# Mutating a nanobody against a predicted ATPase from Bordetella

The target was a predicted ATPase from Bordetella, possibly a single domain of it.

Target sequence: MSARDEFRKALILLDHGKLGCGEDTLKKAIDMAKQESDPVSLVQALVCLGDLFCETGRPAKARPLLAEALDEQQSCEAQYDDLLAEEFGRARQLCGEQGWAVR

Starting nanobody, numbered sequentially like the target: QVQLQESGGGLVQPGGSLRLSCAASGSIDDFYLMGWYRQPPGKQREWVATISKKGSTFYADSVKGRFAISRDNAKNTVYLQMNDLKPEDTAVYYCNARKIFRASWGQGTQVTVSS

The two are predicted to dock like this:
């Protein structure tokens, strides 16, 4: 079971309205992505979970996740800007809506 | 893709009520979250309320207890009942339909609360 597989499982759970299970599965995907050194799955899971927290009234929980995702963008090669454009764009949008500084 | 049309905005006295509607051009059951945002004059757009496919509801602290979000899947419509309105609720209200990382937005409906 890879971080990529765990992230895909989380998306299925969220699509079926199982927000709690999806949230727990996203947290697992984040941990696995860090262990595997998989920045693509890491950013996807961080932004997805941060988005869920913002959209369900828990922005304080989202802030560190979105900050970590954007820190990954600064560490990655430019090729990831295209691959993860939607994720980075969403993270910046959410931070902007909250009034959080982004780097 | 889906088109969202807000209606029900207007001018109301403080303490009054309004009900906003968001009619979707397609099935709202295709989106894992639907919700309302608002943009007060000269400020950034801010989150107001969210409803899930299963009917769970979430509210910003500033509207909790005064606003109620609901959905009618048969009519593909989401509602925002706004009670005990205050001048700080004055904003353009936007309906939002969410898939992962993507959102569809309505054009907005103006709500003005003034004495």
């Amino acid at each position: 079971m890879s971080a990529r597989d765990e992230f895909r499982k989380a998306l299925i759970l969220l699509d079926h309205g199982k927000l709690g299970c999806g949230e727990d599965t996203l947290k697992k995907a984040i941990d696995m992505a860090k262990q595997e050194s998989d920045p693509v799955s890491l950013v996807q899971a961080l932004v997805c979970l941060g988005d869920l927290f913002c959209e369900t009234g828990r922005p304080a929980k989202a802030r560190p996740l979105l900050a970590e995702a954007l820190d990954e963008q600064q560490s990655c090669e430019a090729q990831y800007d295209d691959l993860l454009a939607e994720e980075f764009g969403r993270a910046r949008q959410l931070c902007g809506e909250q009034g959080w500084a982004v780097r | 893709q889906v088109q969202l049309q807000e209606s029900g905005g207007g001018l109301v006295q403080p303490g009054g009520s309004l009900r906003l509607s968001c009619a979707a051009s397609g099935s709202i059951d295709d989106f894992y979250l639907m919700g309302w945002y608002r943009q007060p004059p000269g400020k950034q757009r801010e989150w107001v309320a969210t409803i899930s496919k299963k009917g769970s509801t979430f509210y910003a602290d500033s509207v909790k207890g005064r606003f109620a979000i609901s959905r009618d899947n048969a009519k593909n419509t989401v509602y925002l009942q706004m009670n005990d309105l205050k001048p700080e609720d004055t904003a353009v209200y936007y309906c939002n339909a969410r898939k992962i990382f993507r959102a569809s937005w309505g054009q907005g409906t103006q709500v003005t609360v003034s004495s």

All the structures and binding outcomes here came from computation, and none was measured.

## Round 1: Arg98→Lys

We began with Arg98→Lys in the nanobody's CDR3, and the predicted effect was positive. The arginine had formed a salt bridge with target Asp51 and rested against Glu55, while lying close to the target's positively charged Arg90. Lysine kept that whole arrangement, so the contacts did not explain the gain. Perhaps its smaller charged tip was easier to accommodate beside Arg90. This variant became the parent sequence, the design against which the next mutations were compared.

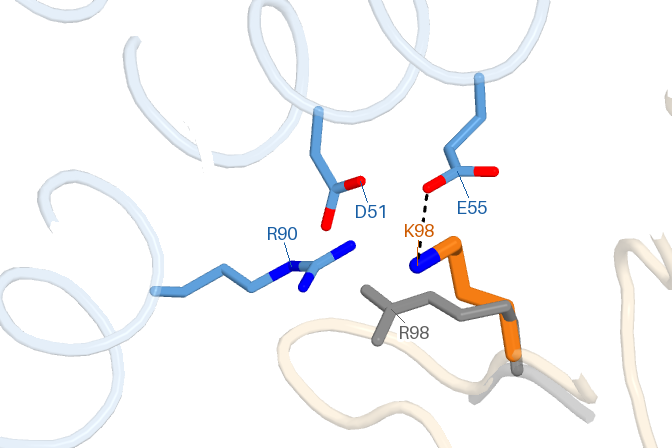
Arg98→Lys beside target Asp51, Glu55 and Arg90, with the old side chain gray, the new one orange and the target's residues blue. Throughout, dashed lines are the polar contacts of just the one model drawn; the text counts only contacts that most of the models share.

## Round 2: Arg102→Gly

Farther along CDR3, Arg102→Gly had an essentially neutral predicted effect. Glycine gave up the arginine's salt bridge with target Glu86, and the neighboring Phe101 lost touch with target Gln44 and Val47. Those interactions apparently added little, a reminder that a salt bridge in a model need not be an important one. The parent sequence stayed as it was.

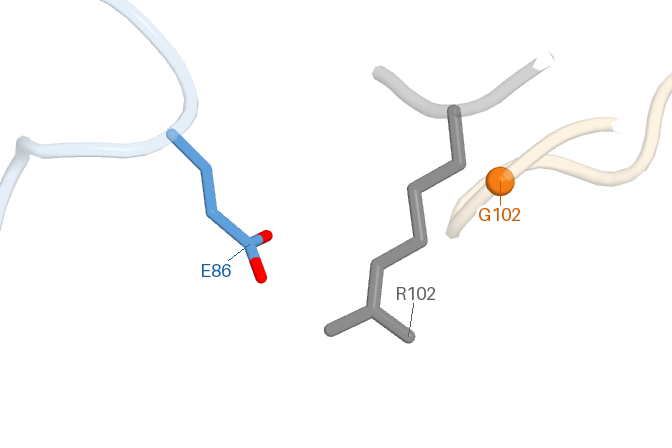
Arg102→Gly, shown with target Glu86.

## Round 3: Leu33→Phe

In CDR1, the predicted effect of Leu33→Phe was negative. Leucine had leaned on target Glu55, and the larger ring reached Leu19, Leu52 and Thr56 as well. So the side chain touched more of the target, yet the design fared worse. One reading is that a rigid aromatic ring crowded a space better suited to leucine. We kept Leu33.

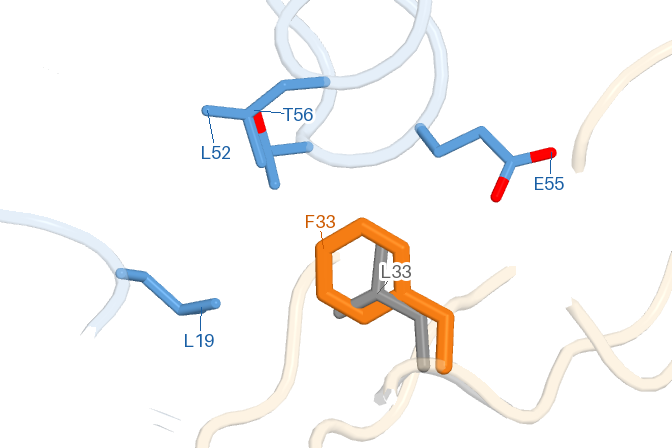
Leu33→Phe among target Leu19, Leu52, Glu55 and Thr56.

## Round 4: Thr50→Glu

Thr50→Glu, in CDR2, had a strongly negative predicted effect. Threonine had made a hydrogen bond to the backbone of target Glu55, and with glutamate the complex could no longer be modelled reliably. The likely difficulty was a longer, negatively charged side chain aimed at a residue that was itself acidic. The mutation was dropped.

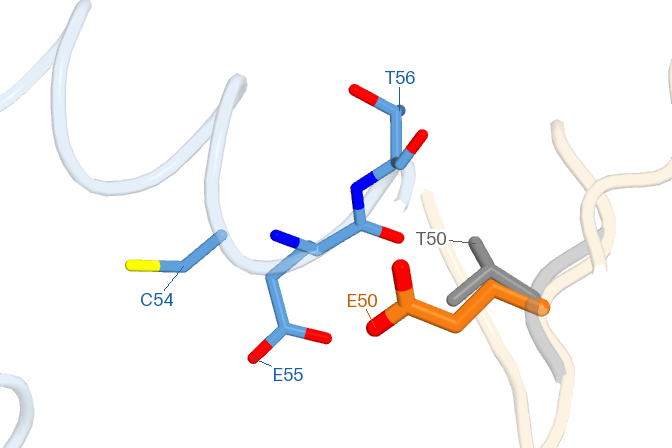
Thr50→Glu near target Cys54, Glu55 and Thr56, with the variant laid onto the earlier design's pose.

## Round 5: Tyr32→Glu + Lys53→Asn

For Tyr32→Glu + Lys53→Asn, the predicted effect was strongly negative. Tyr32 in CDR1 had covered target Leu14 and Leu19, while Lys53 in CDR2 had held target Asp15 through a salt bridge and a backbone hydrogen bond. No dependable placement emerged for the variant. It brought an acid to a hydrophobic patch and removed a complementary charge, and either change could have done the damage. Neither was carried forward.

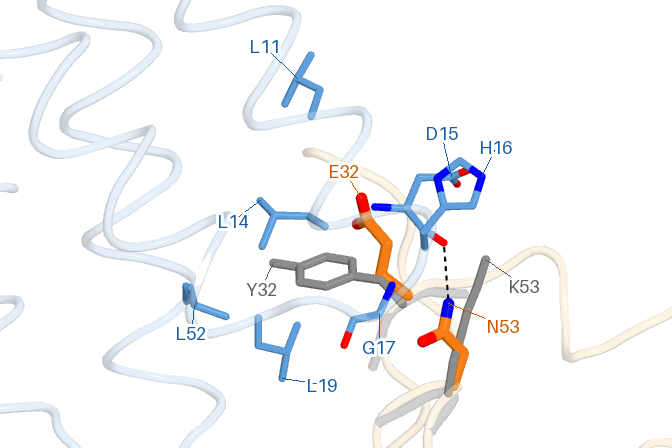
Tyr32→Glu + Lys53→Asn, with target Leu11, Leu14, Asp15, His16, Gly17, Leu19 and Leu52.

## Round 6: Tyr32→Phe + Leu33→Phe

The CDR1 pair Tyr32→Phe + Leu33→Phe came out negative in the prediction. Phe32 stayed on target Leu14 but exchanged Leu19 for Asp15, and Phe33 spread across Leu19, Leu52 and Glu55. The nanobody's Thr50 gained a hydrogen bond to target Glu55, while its Tyr37 stopped packing against that residue. Since Leu33→Phe had been unfavorable alone, it could account for the result, and we learned little about the tyrosine's hydroxyl. The parent sequence was retained.

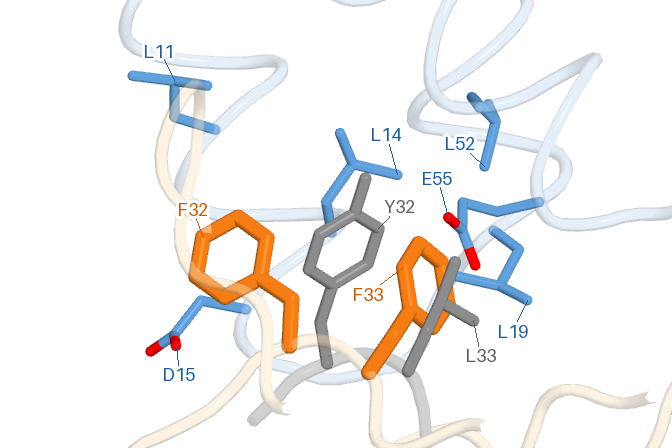
Tyr32→Phe + Leu33→Phe beside target Leu11, Leu14, Asp15, Leu19, Leu52 and Glu55.

## Round 7: Ser52→Phe + Phe101→His

Combining Ser52→Phe in CDR2 with Phe101→His in CDR3 had a large negative predicted effect. Phe101 had lain against a largely nonpolar surface formed by target Phe7, Gln44, Val47, Cys48 and Glu87, whereas the more polar histidine met only Leu11. At position 52, serine had touched target Leu19, and the new ring extended to Leu52 and Thr56. The nanobody's Lys53 also lost its salt bridge to target Asp15. Added bulk in one loop and lost packing in the other were both plausible causes, and we kept neither mutation.

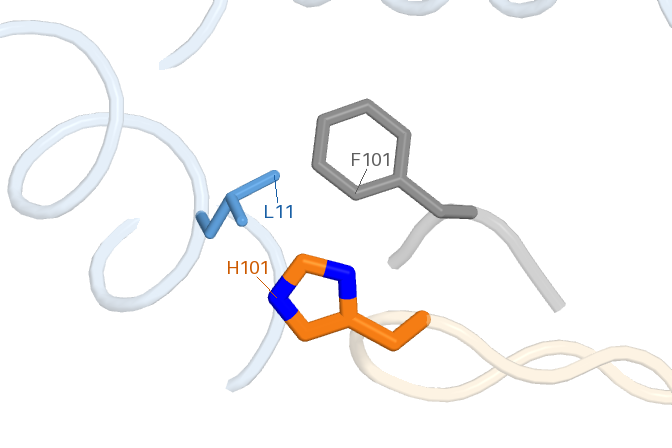
Phe101→His with target Leu11, the old binder laid onto the new pose.

## Round 8: Ser52→Val + Arg102→Asn

Next came Ser52→Val + Arg102→Asn, with a negative predicted effect. Valine touched target Leu19 just as serine had, and asparagine gave up the salt bridge to target Glu86. Losing that bridge had cost little in round 2, which cast some suspicion on the branched valine, although the pair could not settle the matter. The parent sequence was unchanged.

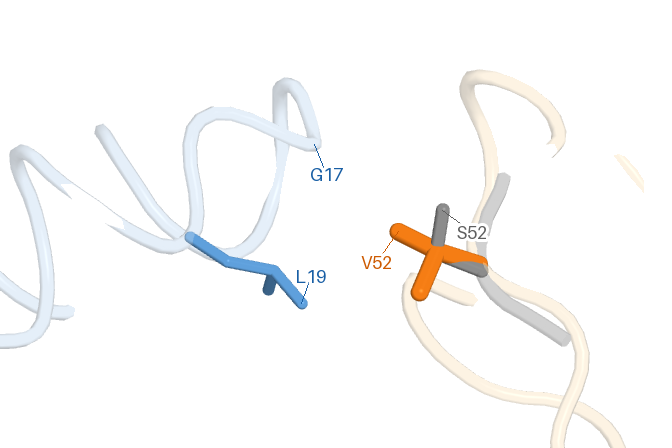
Ser52→Val near target Gly17 and Leu19.

## Round 9: Lys54→Leu + Ser56→Glu

With Lys54→Leu + Ser56→Glu, both in CDR2, the predicted effect was positive. Leucine took over the lysine's place against Gly17, in a loop of the target. Serine had made no lasting contact, and the glutamate only grazed target Leu19. Leucine may have made a better cover for the glycine, or a less positive CDR2 may have suited the nearby target Lys18, though no salt bridge appeared. The credit belonged to the pair, and both entered the parent sequence.

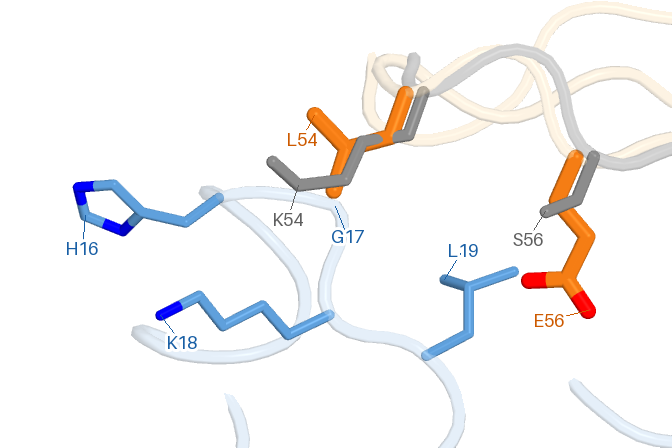
Lys54→Leu + Ser56→Glu alongside target His16, Gly17, Lys18 and Leu19.

## Round 10: Thr50→Ser + Phe58→Tyr + Arg102→Leu

The prediction for Thr50→Ser + Phe58→Tyr + Arg102→Leu was negative. Ser50 preserved the hydrogen bond to the backbone of target Glu55 but lost the threonine's packing there. In CDR2, Phe58 had spanned target Leu19 and Thr56, and tyrosine retained only Thr56. Leu102 formed no lasting contact in place of the bridge to target Glu86.

Elsewhere, the nanobody's Leu33 left target Leu19, and Lys53 lost its salt bridge to Asp15 while coming against Gly17. Thinner coverage of Leu19 may have mattered, but no single mutation could be blamed. All were set aside.

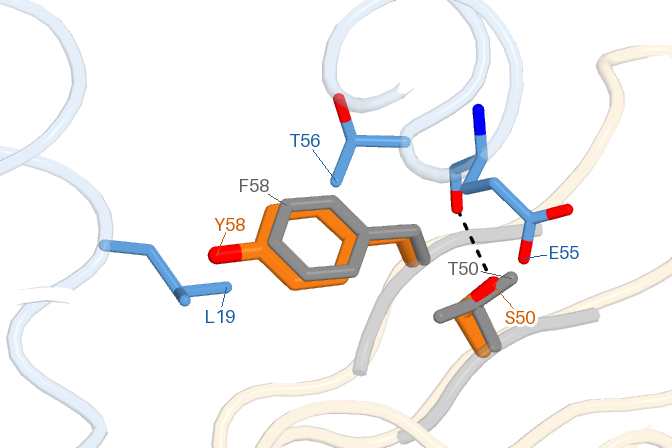
Thr50→Ser + Phe58→Tyr with target Leu19, Glu55 and Thr56.

## Round 11: Phe58→Tyr + Phe101→Arg

Phe58→Tyr + Phe101→Arg had a negative predicted effect. Tyr58 again touched target Thr56 without reaching Leu19. Arg101 traded the ring's broad packing for salt bridges to target Glu86 and Glu87. The nanobody also lost the packing of Thr50 on target Glu55 and of Ile100 on Cys48, along with the bridge from Lys53 to Asp15. The new charge pairs apparently did not repay these losses, so both phenylalanines stayed.

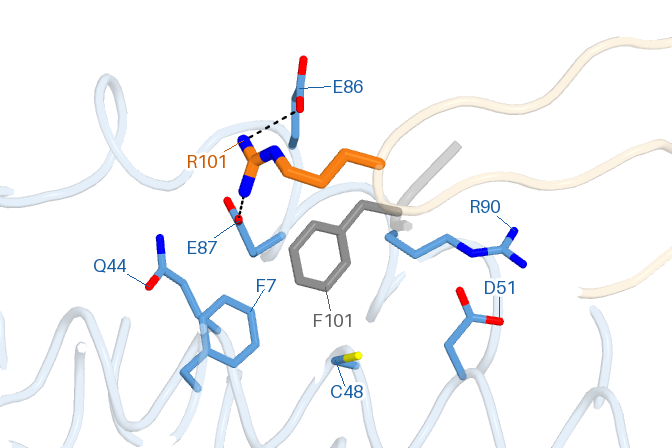
Phe101→Arg with target Phe7, Gln44, Cys48, Asp51, Glu86, Glu87 and Arg90.

## Round 12: Asn96→Asp + Lys99→Asp + Arg102→Gly

Within CDR3, Asn96→Asp + Lys99→Asp + Arg102→Gly produced a positive predicted effect. At first sight that was puzzling. Asn96 had only brushed target Glu55, and aspartate put a like charge beside it. Position 99 had no lasting contact before or after, and Gly102 gave up the bridge to target Glu86.

The gains appeared at neighboring positions: the nanobody's Lys98 added a salt bridge to target Glu55, and Ile100 came against Asp15. Meanwhile Leu33 and Thr50 stopped packing against target Glu55, and Lys53 lost its bridge to Asp15. The loop may have settled in a way that positioned Lys98 better. Arg102→Gly had been neutral alone in an earlier background, which hinted at a role for the aspartates without isolating either. The whole set joined the parent sequence.

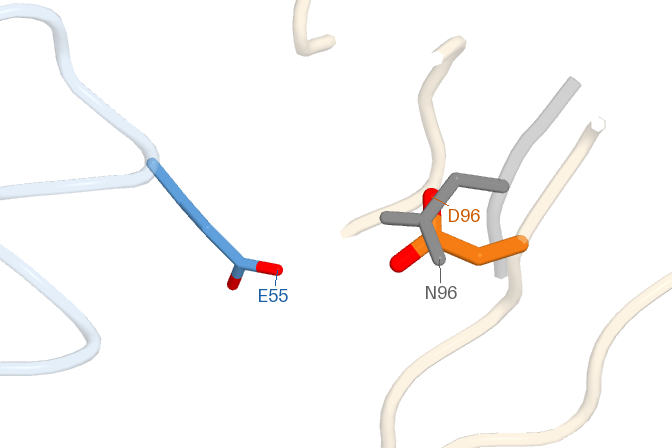
Asn96→Asp next to target Glu55.

## Round 13: Lys98→Asn

The predicted effect of Lys98→Asn was strongly negative. Lysine had linked the target's helical Asp51 and Glu55, and with the shorter, neutral asparagine the model found no convincing way to dock the nanobody. This single mutation suggested that a long, positive side chain here anchored the interface, despite the nearby target Arg90. Lys98 remained.

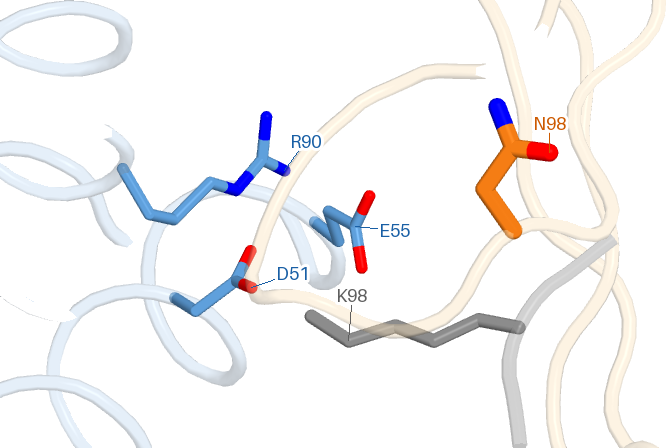
Lys98→Asn near target Asp51, Glu55 and Arg90, with the variant laid onto the earlier design's pose.

## Round 14: Glu56→Asp

Back in CDR2, Glu56→Asp left the prediction about where it had been. The shorter acid lost the glancing contact with target Leu19, while the nanobody's Lys53 came against target His16 and Gly17. The length of this peripheral side chain seemed to matter little, and the parent sequence kept its glutamate.

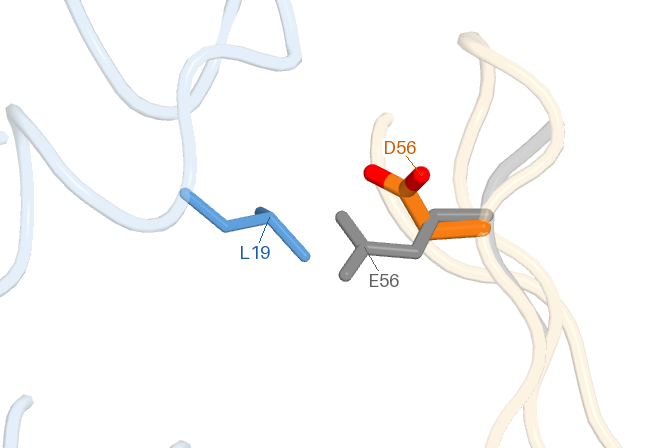
Glu56→Asp, shown with target Leu19.

## Round 15: Thr50→Asn + Lys98→Arg

Thr50→Asn + Lys98→Arg gave a negative predicted effect. Asn50 kept the hydrogen bond to the backbone of target Glu55. Arg98 kept the salt bridges to Asp51 and Glu55, added packing against Glu55 and still lay near Arg90, while the nanobody's Lys53 picked up target Gly17. Nothing in those contacts explained the decline. It agreed with the preference for lysine in round 1, though Asn50 may have contributed. We retained the parent sequence.

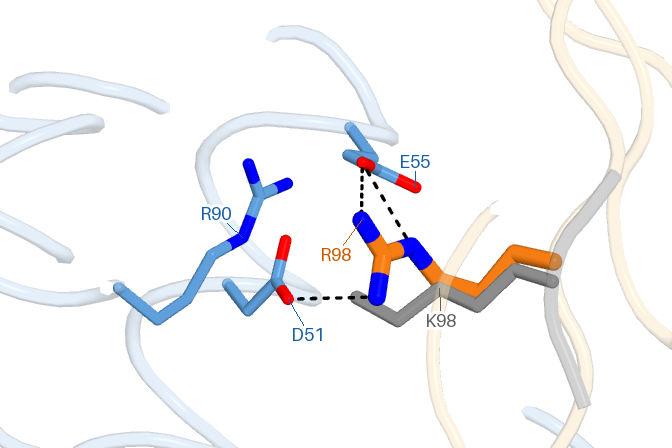
Lys98→Arg beside target Asp51, Glu55 and Arg90.

## Round 16: Tyr32→Gly + Leu54→His + Ile100→Val

For Tyr32→Gly + Leu54→His + Ile100→Val, one mutation in each CDR, the predicted effect was strongly negative. Tyr32 had rested on target Leu14 and Asp15, Leu54 on Gly17, and Ile100 on Leu11 and Asp15. The variant could not be placed with any certainty. Removing a ring, adding polarity and shortening a hydrophobic side chain probably stripped too much packing from this stretch of the target, though their shares were unknown. None was kept.

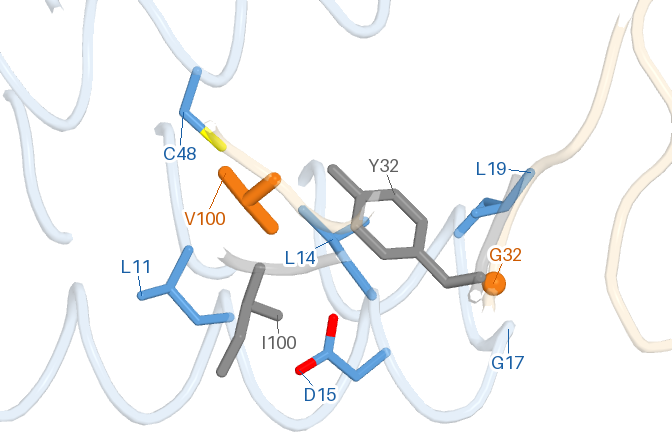
Tyr32→Gly + Ile100→Val with target Leu11, Leu14, Asp15, Gly17, Leu19 and Cys48.

## The final design and what the predictions favored

The best design came from round 12 and carried Arg98→Lys + Lys54→Leu + Ser56→Glu + Asn96→Asp + Lys99→Asp + Arg102→Gly. Its predicted binding was far better than that of the starting nanobody, and its interface was modelled with confidence.

Final sequence: QVQLQESGGGLVQPGGSLRLSCAASGSIDDFYLMGWYRQPPGKQREWVATISKLGETFYADSVKGRFAISRDNAKNTVYLQMNDLKPEDTAVYYCDAKDIFGASWGQGTQVTVSS

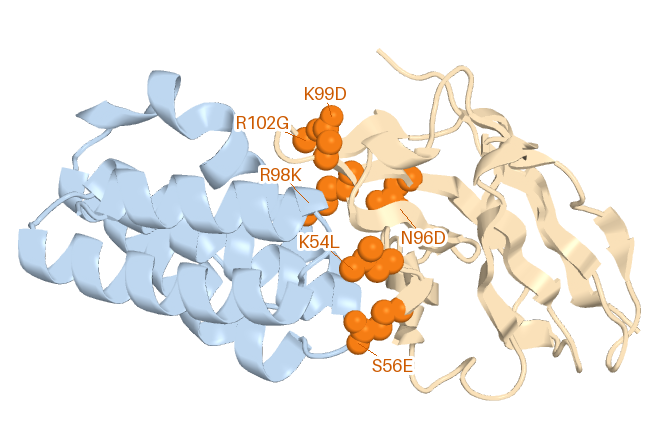
The whole final complex, with the target pale blue, the binder pale orange and the side chains that differ from the start as orange spheres.

So what did this target want? Most clearly, the predictions favored a positive charge at nanobody position 98, facing target Asp51 and Glu55, with lysine ahead of arginine. They also favored the small, neutral Thr50, bonded to the backbone of target Glu55. The framework added contacts that were never varied: nanobody Tyr37 bonded to target Glu55, Trp47 lay across Glu55, Thr56 and Gly57, Gln44 bonded to the backbone of Gly96, and Arg45 paired with Glu97.

Along the target's stretch from Leu11 to Leu19, the favored design offered mostly hydrophobic cover from Tyr32, Leu33, Leu54, Phe58 and Ile100, with a small Ser52 among them and Lys53 bonded to the backbone of target Asp15. Much of that evidence came from combined mutations. The same caution applied to Phe101, whose replacements came in unfavorable pairs, although it was not among the final model's contacts. Nanobody position 56 accepted either acid, and position 102 did not need its salt bridge.

The predictions argued against an acid at nanobody position 50, a short neutral residue at 98 and a phenylalanine at 33. More tentatively, they argued against removing the ring at 32, enlarging 52 or putting tyrosine at 58. Well-fitted side chains of the right charge fared better than ones that simply touched more of the target.